Designing a minibinder for a gamma-butyrobetaine hydroxylase-like domain

The binder covers a surface where strands with exposed hydrophobic side chains meet loops bearing polar groups. This surface belongs to the gamma-butyrobetaine hydroxylase-like N-terminal domain-containing protein of an Acidobacteriota bacterium.

Target sequence: MKPARIEIFPSGELGIVWEDGHESFYPGKDLRCQCRCALCVDEATGRKILDDARVPGDVRPARADPVGNYGINIAFSDGHSTGIYANRWLREHCPCGGPH

Starting minibinder, 70 residues: GTQLTVEEDKNGETRTIIIRDGNGVEILRETVLASDFPEDAVEFFYRAAKTRSPEEVKALLKNYIRVFIQ

Predicted starting complex, target first:
Amino acid sequence: MKPARIEIFPSGELGIVWEDGHESFYPGKDLRCQCRCALCVDEATGRKILDDARVPGDVRPARADPVGNYGINIAFSDGHSTGIYANRWLREHCPCGGPH
Amino acid sequence: GTQLTVEEDKNGETRTIIIRDGNGVEILRETVLASDFPEDAVEFFYRAAKTRSPEEVKALLKNYIRVFIQ
């Protein structure tokens, strides 16, 4: 499933309108704390390096750029910009509480 | 700044992405199938190289490979 539109809201969420019309809204701190890049997760062991308690509670997406046909690079207000989130992962982890 | 080069092999089957620091020193080299690194990805990384540090671009490429190729 591919995003049709990606928006950043003043309230601090990343919004995605999917090609099937479903809408997803991701709180910025949740996305930031789930980043799987090499700065947040140890490449060799797979263990989380990022300490969620050190992430500002008001962290928010600052920029979202598509990468290839499969994912989104999200830069955050805390200066972290190396996270890449697969479209499939984002759809599967939509916080709406509905079927995905 | 960050120097990024994307080379295709003779038949267009693979792409080699090379990242160099501002002194021209190679810090990462990755060869992937061209189908795994489409033109939209090439464009993203060229834009990233214009604005982001060499270590940031390296981390982005390693993350791209982790998420989509491995």
């Amino acid at each position: 499933m591919k995003p049709a539109r990606i928006e950043i809201f003043p309230s601090g969420e990343l919004g995605i309108v999917w090609e099937d019309g479903h809408e997803s809204f991701y709180p910025g701190k949740d996305l930031r704390c789930q980043c799987r890049c090499a700065l947040c997760v140890d490449e060799a062991t797979g263990r989380k390096i990022l300490d969620d308690a050190r992430v500002p509670g008001d962290v928010r997406p600052a920029r979202a750029d598509p990468v290839g046909n499969y994912g989104i690079n999200i830069a955050f207000s805390d200066g972290h910009s190396t996270g890449i989130y697969a479209n499939r992962w984002l759809r599967e982890h939509c916080p709406c509480g509905g079927p995905h | 700044g960050t120097q990024l080069t994307v080379e295709e092999d003779k038949n267009g089957e693979t792409r080699t992405i090379i990242i160099r620091d501002g002194n021209g020193v190679e810090i990462l080299r990755e060869t992937v199938l061209a189908s795994d690194f489409p033109e939209d990805a090439v464009e993203f990384f060229y834009r990233a190289a214009k604005t982001r540090s060499p270590e940031e671009v390296k981390a982005l490429l390693k993350n791209y490979i982790r998420v989509f190729i491995q």

The target's strands supply D65, V67, Y70, N73, I84 and A86, while its loops supply R36 through L39, E43, G68, N69, S81 and T82. The binder meets them mainly with two helices, and its starting sequence serves as the current lead. None of these binders has been made or assayed, so every structure and binding effect is a prediction.

1. What happens with A to V at position 41 in the first helix, plus A to I at position 59 and Y to F at position 64 in the second? Prediction: predicted affinity is much higher, and this variant becomes the current lead. Binder A41 only grazes target G68, whereas valine rests against V67 and Y70. Isoleucine keeps alanine's contact with target T82 and also reaches C37 and L39. Phenylalanine stays on target V67 while trading I84 for Y70. Fuller hydrophobic packing probably explains the gain, though no single change can take the credit.

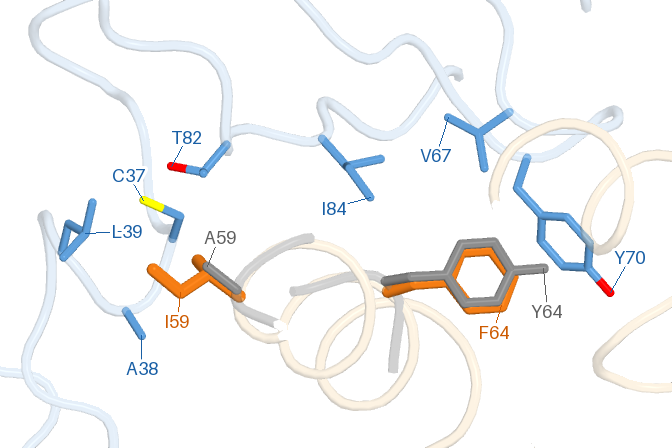
A to I at position 59 and Y to F at position 64 (old side chains gray, new orange), with target residues including C37, L39, V67, Y70 and T82 in blue. Only one of the repeated predictions is pictured each time, with dashes for its possible hydrogen bonds; the text goes by what most predictions agree on, which may be fewer bonds.

2. How does L to Y at position 60, in the second helix, fare? Prediction: it is expected to hurt greatly. Leucine sits against target T82 and I84, but with tyrosine the binder cannot be placed reliably. The larger ring may not fit, although there are no new contacts to confirm this.

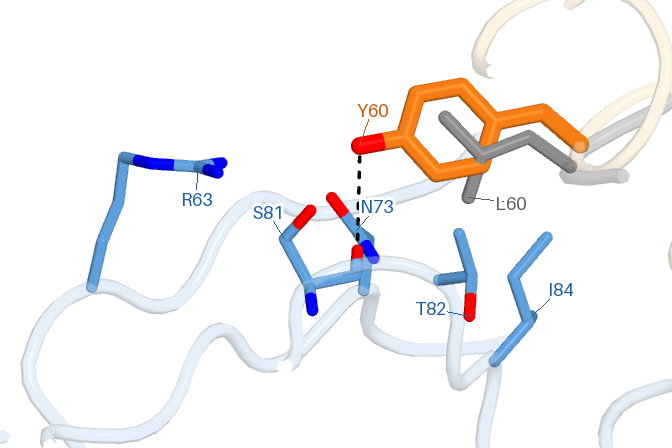
L to Y at position 60, with target N73, S81, T82 and I84.

3. What does D to S at position 40, in the first helix, do? Prediction: it is predicted to be neutral, and the current lead stands. Aspartate lies against target G68, while serine just brushes G68 and N69. The negative charge appears dispensable when a small polar residue takes its place.

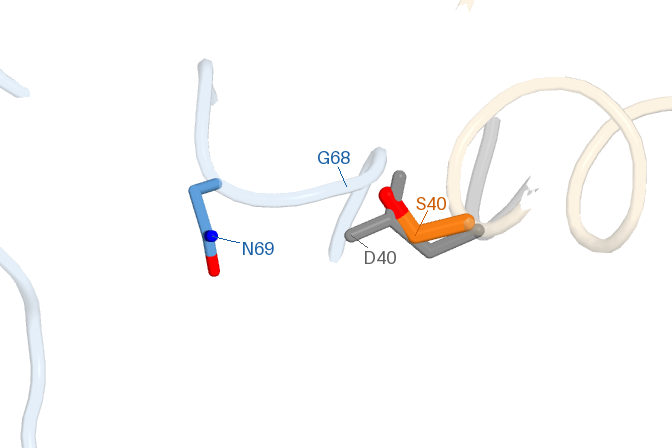
D to S at position 40, with target G68 and N69.

4. What follows from E to W at position 56, in the second helix? Prediction: it is predicted to diminish binding sharply. Glutamate hydrogen-bonds to target S81 and touches T82. The tryptophan variant yields no dependable binding arrangement, so it is only an inference that a bulky ring suits this polar loop poorly.

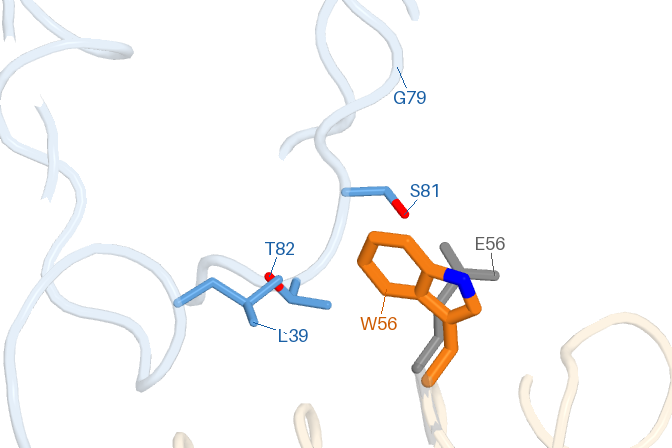
E to W at position 56, with target L39, G79, S81 and T82.

5. How do F to Y at position 44, I to V at position 59 and R to K at position 66 work together? Prediction: predicted affinity is lower. In the first helix, tyrosine adds a hydrogen bond to target N73 but loses phenylalanine's contact with D65. In the second, valine no longer reaches target C37, and lysine keeps the bond to the target R36 backbone but leaves E43. The lost packing may outweigh the new bond, though the changes cannot be judged separately.

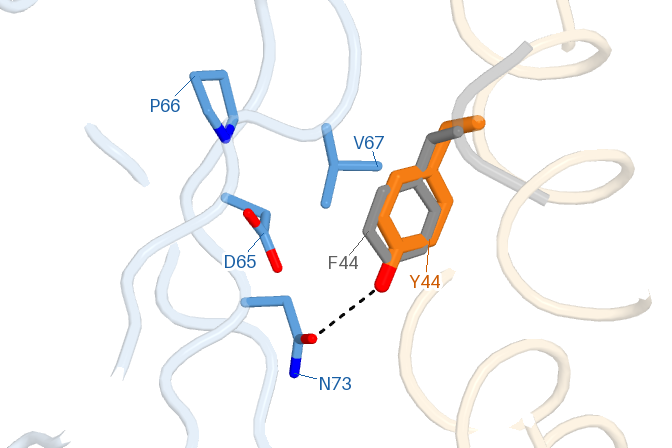
F to Y at position 44, with target D65, P66, V67 and N73.

6. What about P to Y at position 38 and R to E at position 52, both in loops, with I to H at position 59? Prediction: the set is predicted to be strongly deleterious. Tyrosine keeps proline's contact with target Y70, touches G68 and bonds to the N69 backbone. Glutamate turns a like-charge encounter with target R63 into a salt bridge, but gives up arginine's salt bridge to D65 and hydrogen bonds to N73 and the S81 backbone. Histidine loses target C37, and binder E56 loses its bond to target S81. Together, the losses seem to exceed the gains.

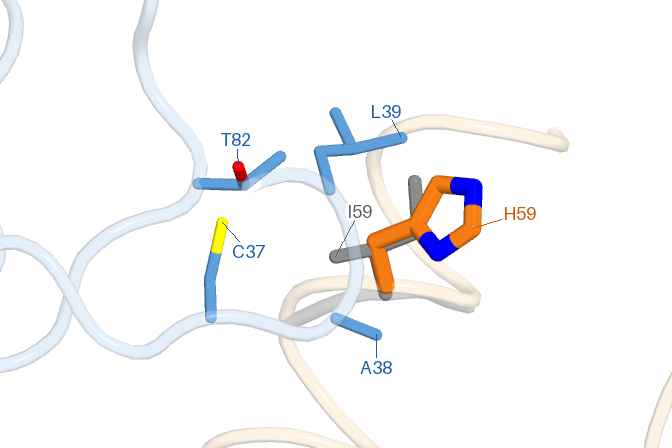
I to H at position 59, with target C37, A38, L39 and T82.

7. Where does F to M at position 68, near the end of the second helix, leave the design? Prediction: predicted affinity is about the same, so phenylalanine stays. The ring touches target Y70, I84 and A86, and methionine retains only Y70. However, binder F64 picks up target I84 and binder V67 picks up target A86, which may compensate.

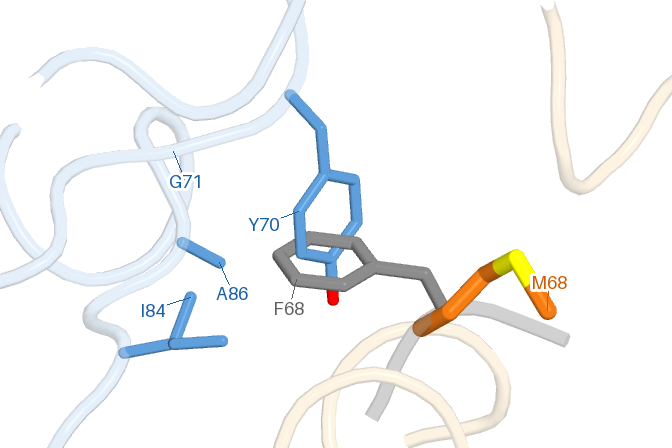
F to M at position 68, with target Y70, G71, I84 and A86.

8. What is the effect of D to I at position 40? Prediction: it is expected to hurt. Both side chains lie against target G68, so the contacts do not explain the difference. Since serine is tolerated, this spot may prefer a polar residue to a branched hydrophobic one.

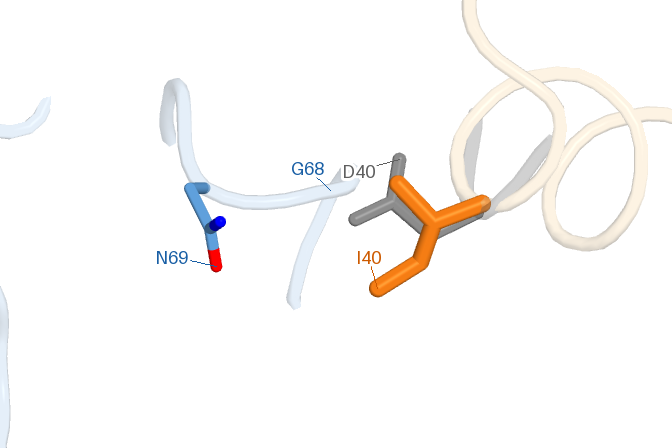
D to I at position 40, with target G68 and N69.

9. How does the binder respond to F to L at position 44? Prediction: predicted affinity is far lower. Phenylalanine spreads across target D65, V67 and N73, while the leucine variant gives no trustworthy model of the complex. Hydrophobic character alone seems unable to replace a broad, flat ring on these strands.

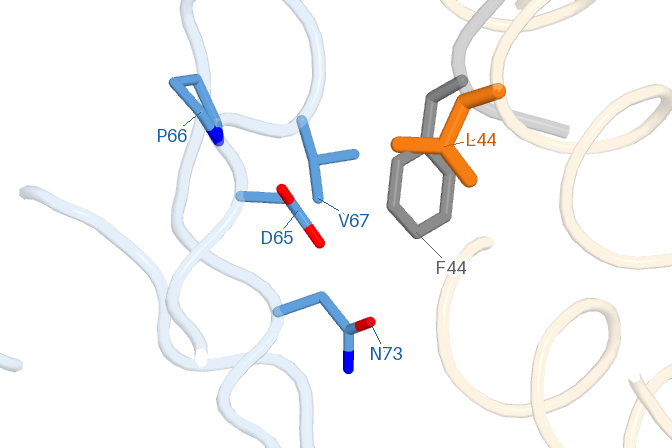
F to L at position 44, with target D65, P66, V67 and N73.

10. And F to I at position 44? Prediction: it is predicted to diminish binding severely. Isoleucine holds on to target V67 but misses D65 and N73. Nearby, binder P38 and D40 lose their respective contacts with target Y70 and G68, suggesting that the branched side chain alters how the first helix sits.

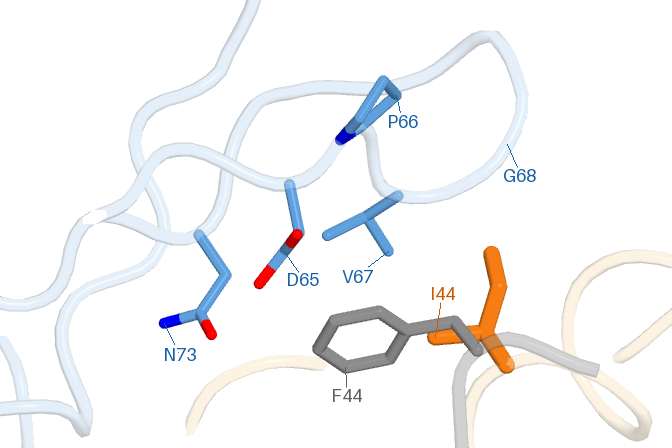
F to I at position 44, with target D65, V67, G68 and N73.

11. What comes of F to S at position 44? Prediction: it is predicted to be deleterious. Serine also keeps target V67 and loses D65 and N73, but it hydrogen-bonds to the backbone of P66 and G68, while binder D40 gains a bond to target N69. These bonds may explain why losing the ring costs less here than with leucine or isoleucine.

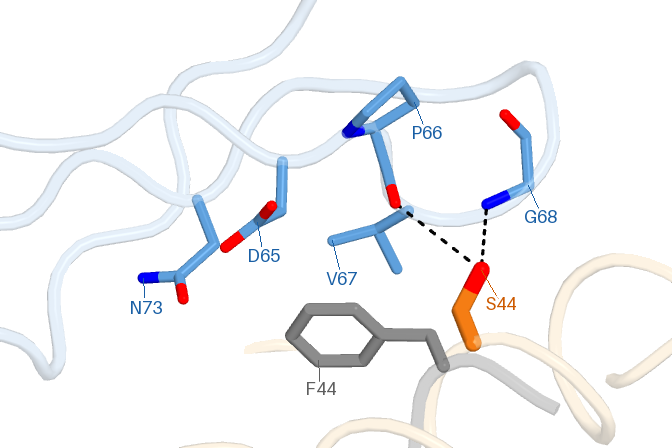
F to S at position 44, with target D65, P66, V67, G68 and N73.

12. What does L to K at position 60 bring? Prediction: predicted affinity is lower than for the current lead. Lysine keeps target T82, leaves I84, and hydrogen-bonds to N73 and the S81 backbone. Binder R52 loses its bonds to those same partners, along with its salt bridge to target D65. The lysine apparently displaces a neighbor, a reminder to check what a new hydrogen bond replaces.

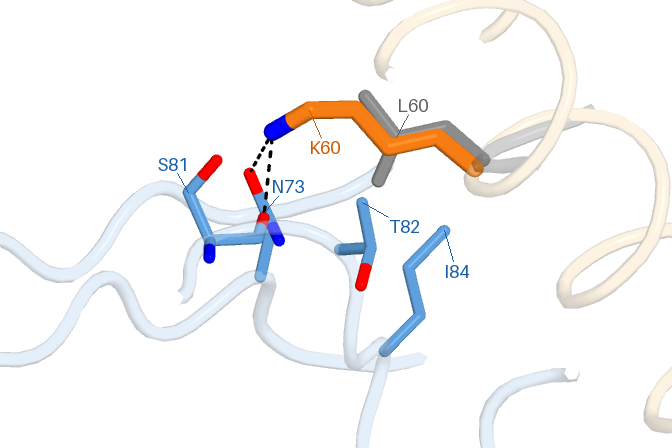
L to K at position 60, with target N73, S81, T82 and I84.

13. How does F to E at position 64 turn out? Prediction: it is expected to hurt badly. Phenylalanine covers target V67 and Y70. Glutamate still touches Y70 and hydrogen-bonds to it, but abandons V67, and binder P38 also loses target Y70. One polar bond probably cannot repay the cost of putting a charge on this hydrophobic patch.

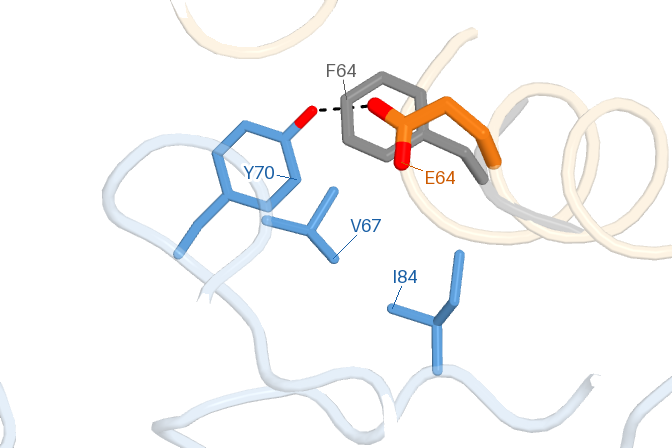
F to E at position 64, with target V67, Y70 and I84.

14. What results from F to N at position 68? Prediction: it is predicted to diminish binding. Like methionine, asparagine keeps target Y70 and loses I84 and A86, but this time no neighbor takes over those contacts. A short polar side chain seems a poor match for that nonpolar surface.

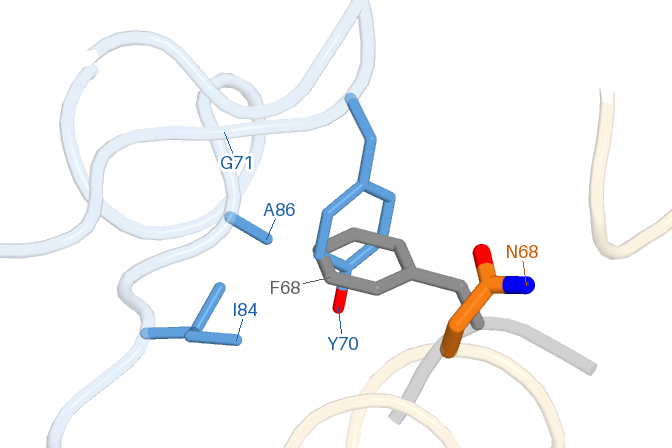
F to N at position 68, with target Y70, G71, I84 and A86.

15. What happens with N to T at position 63, in the second helix? Prediction: it is predicted to boost binding, and the variant becomes the current lead. Asparagine touches target C37 and bonds to the T82 backbone. Threonine keeps C37, adds I84 and bonds to the A38 backbone instead. Binder I59 also gains target A38, and binder R66 gains bonds to the backbone of target C37 and V41. With a methyl group and a hydroxyl, threonine plausibly suits this boundary between hydrophobic strand and exposed loop backbone.

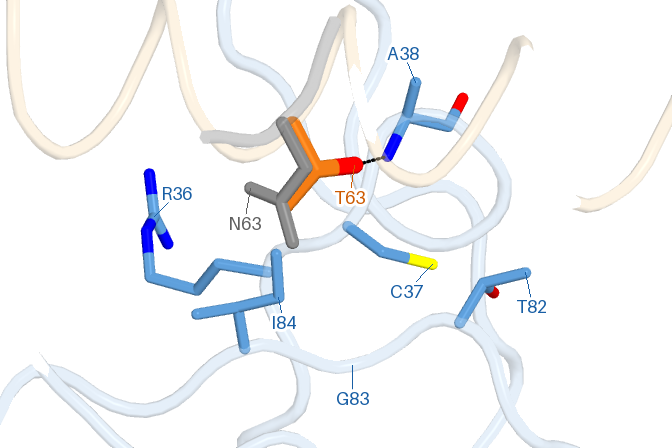
N to T at position 63, with target C37, A38, T82 and I84.

16. What is the combined effect of V to S at position 41, I to Y at position 59 and R to D at position 66? Prediction: predicted affinity is much lower. Serine scarcely reaches target Y70, against which valine rests. Tyrosine preserves isoleucine's contacts with target A38, L39 and T82. Aspartate forfeits arginine's bonds to the backbone of target R36, C37 and V41 and brings a negative charge near E43. The charge reversal is a plausible contributor, but this variant does not isolate it.

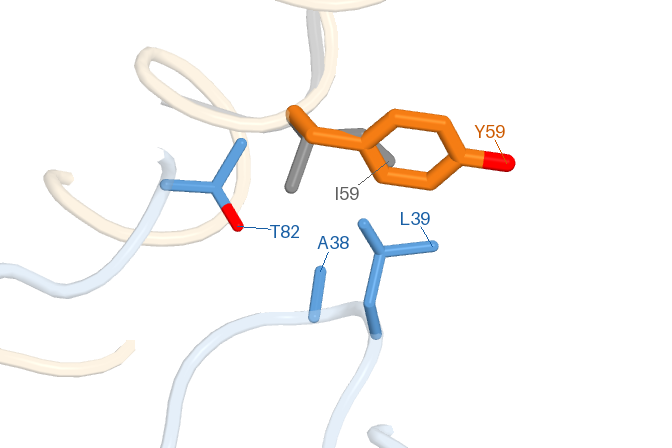
I to Y at position 59, with target A38, L39 and T82.

17. How does F to I at position 68 fare? Prediction: it is expected to help, and the variant becomes the current lead. Isoleucine touches target Y70, I84 and A86, just as phenylalanine does, so the contacts alone do not explain the gain. A compact hydrophobic side chain may simply fit that patch more comfortably.

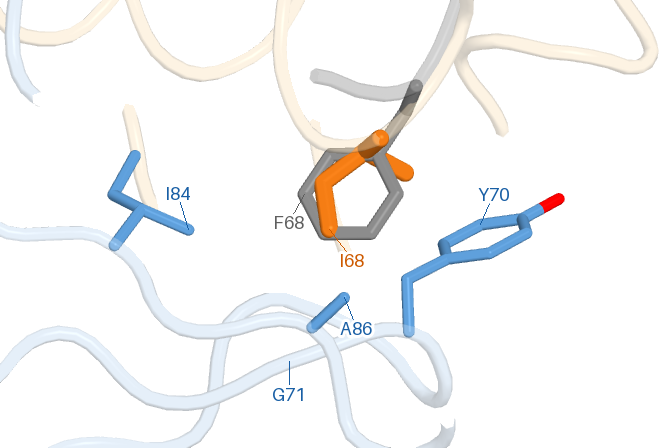
F to I at position 68, with target Y70, G71, I84 and A86.

The best design is variant 17, with a confidently modelled interface and much higher predicted affinity than the start. It carries A to V at position 41, A to I at position 59, N to T at position 63, Y to F at position 64 and F to I at position 68.

Final sequence: GTQLTVEEDKNGETRTIIIRDGNGVEILRETVLASDFPEDVVEFFYRAAKTRSPEEVKILLKTFIRVIIQ

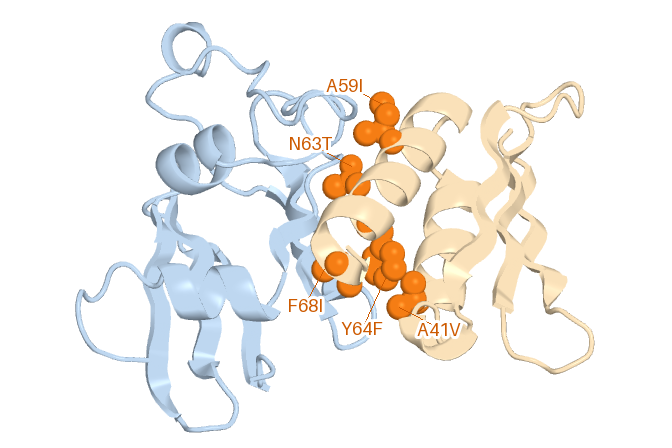
The final complex, with the target pale blue, the binder pale orange and side chains that differ from the start as orange spheres.

The predictions favor a binder that covers the target's hydrophobic residues with closely fitting side chains. That means phenylalanine at binder position 44 over target V67 and N73, leucine at 60 against target T82 and I84, and isoleucine at 68 against target Y70, I84 and A86. Binder V41, I59 and F64 are favored as a group, extending the nonpolar cover across target Y70, the loop from C37 to L39, and V67.

Around this core, the predictions favor threonine at binder position 63, linking target I84 with the A38 backbone, and glutamate at 56 for target S81. They also favor keeping binder R52 for target D65, N73 and S81, and binder R66 for the loop backbone near target R36, although both arginines are only replaced alongside other changes. Binder position 40 accepts either aspartate or serine.

In the binder, the predictions argue against leucine, isoleucine or serine at 44, tryptophan at 56, tyrosine or lysine at 60, glutamate at 64, asparagine at 68 and isoleucine at 40. More broadly, they disfavor gaining a hydrogen bond at the expense of hydrophobic packing or a neighbor's existing bonds.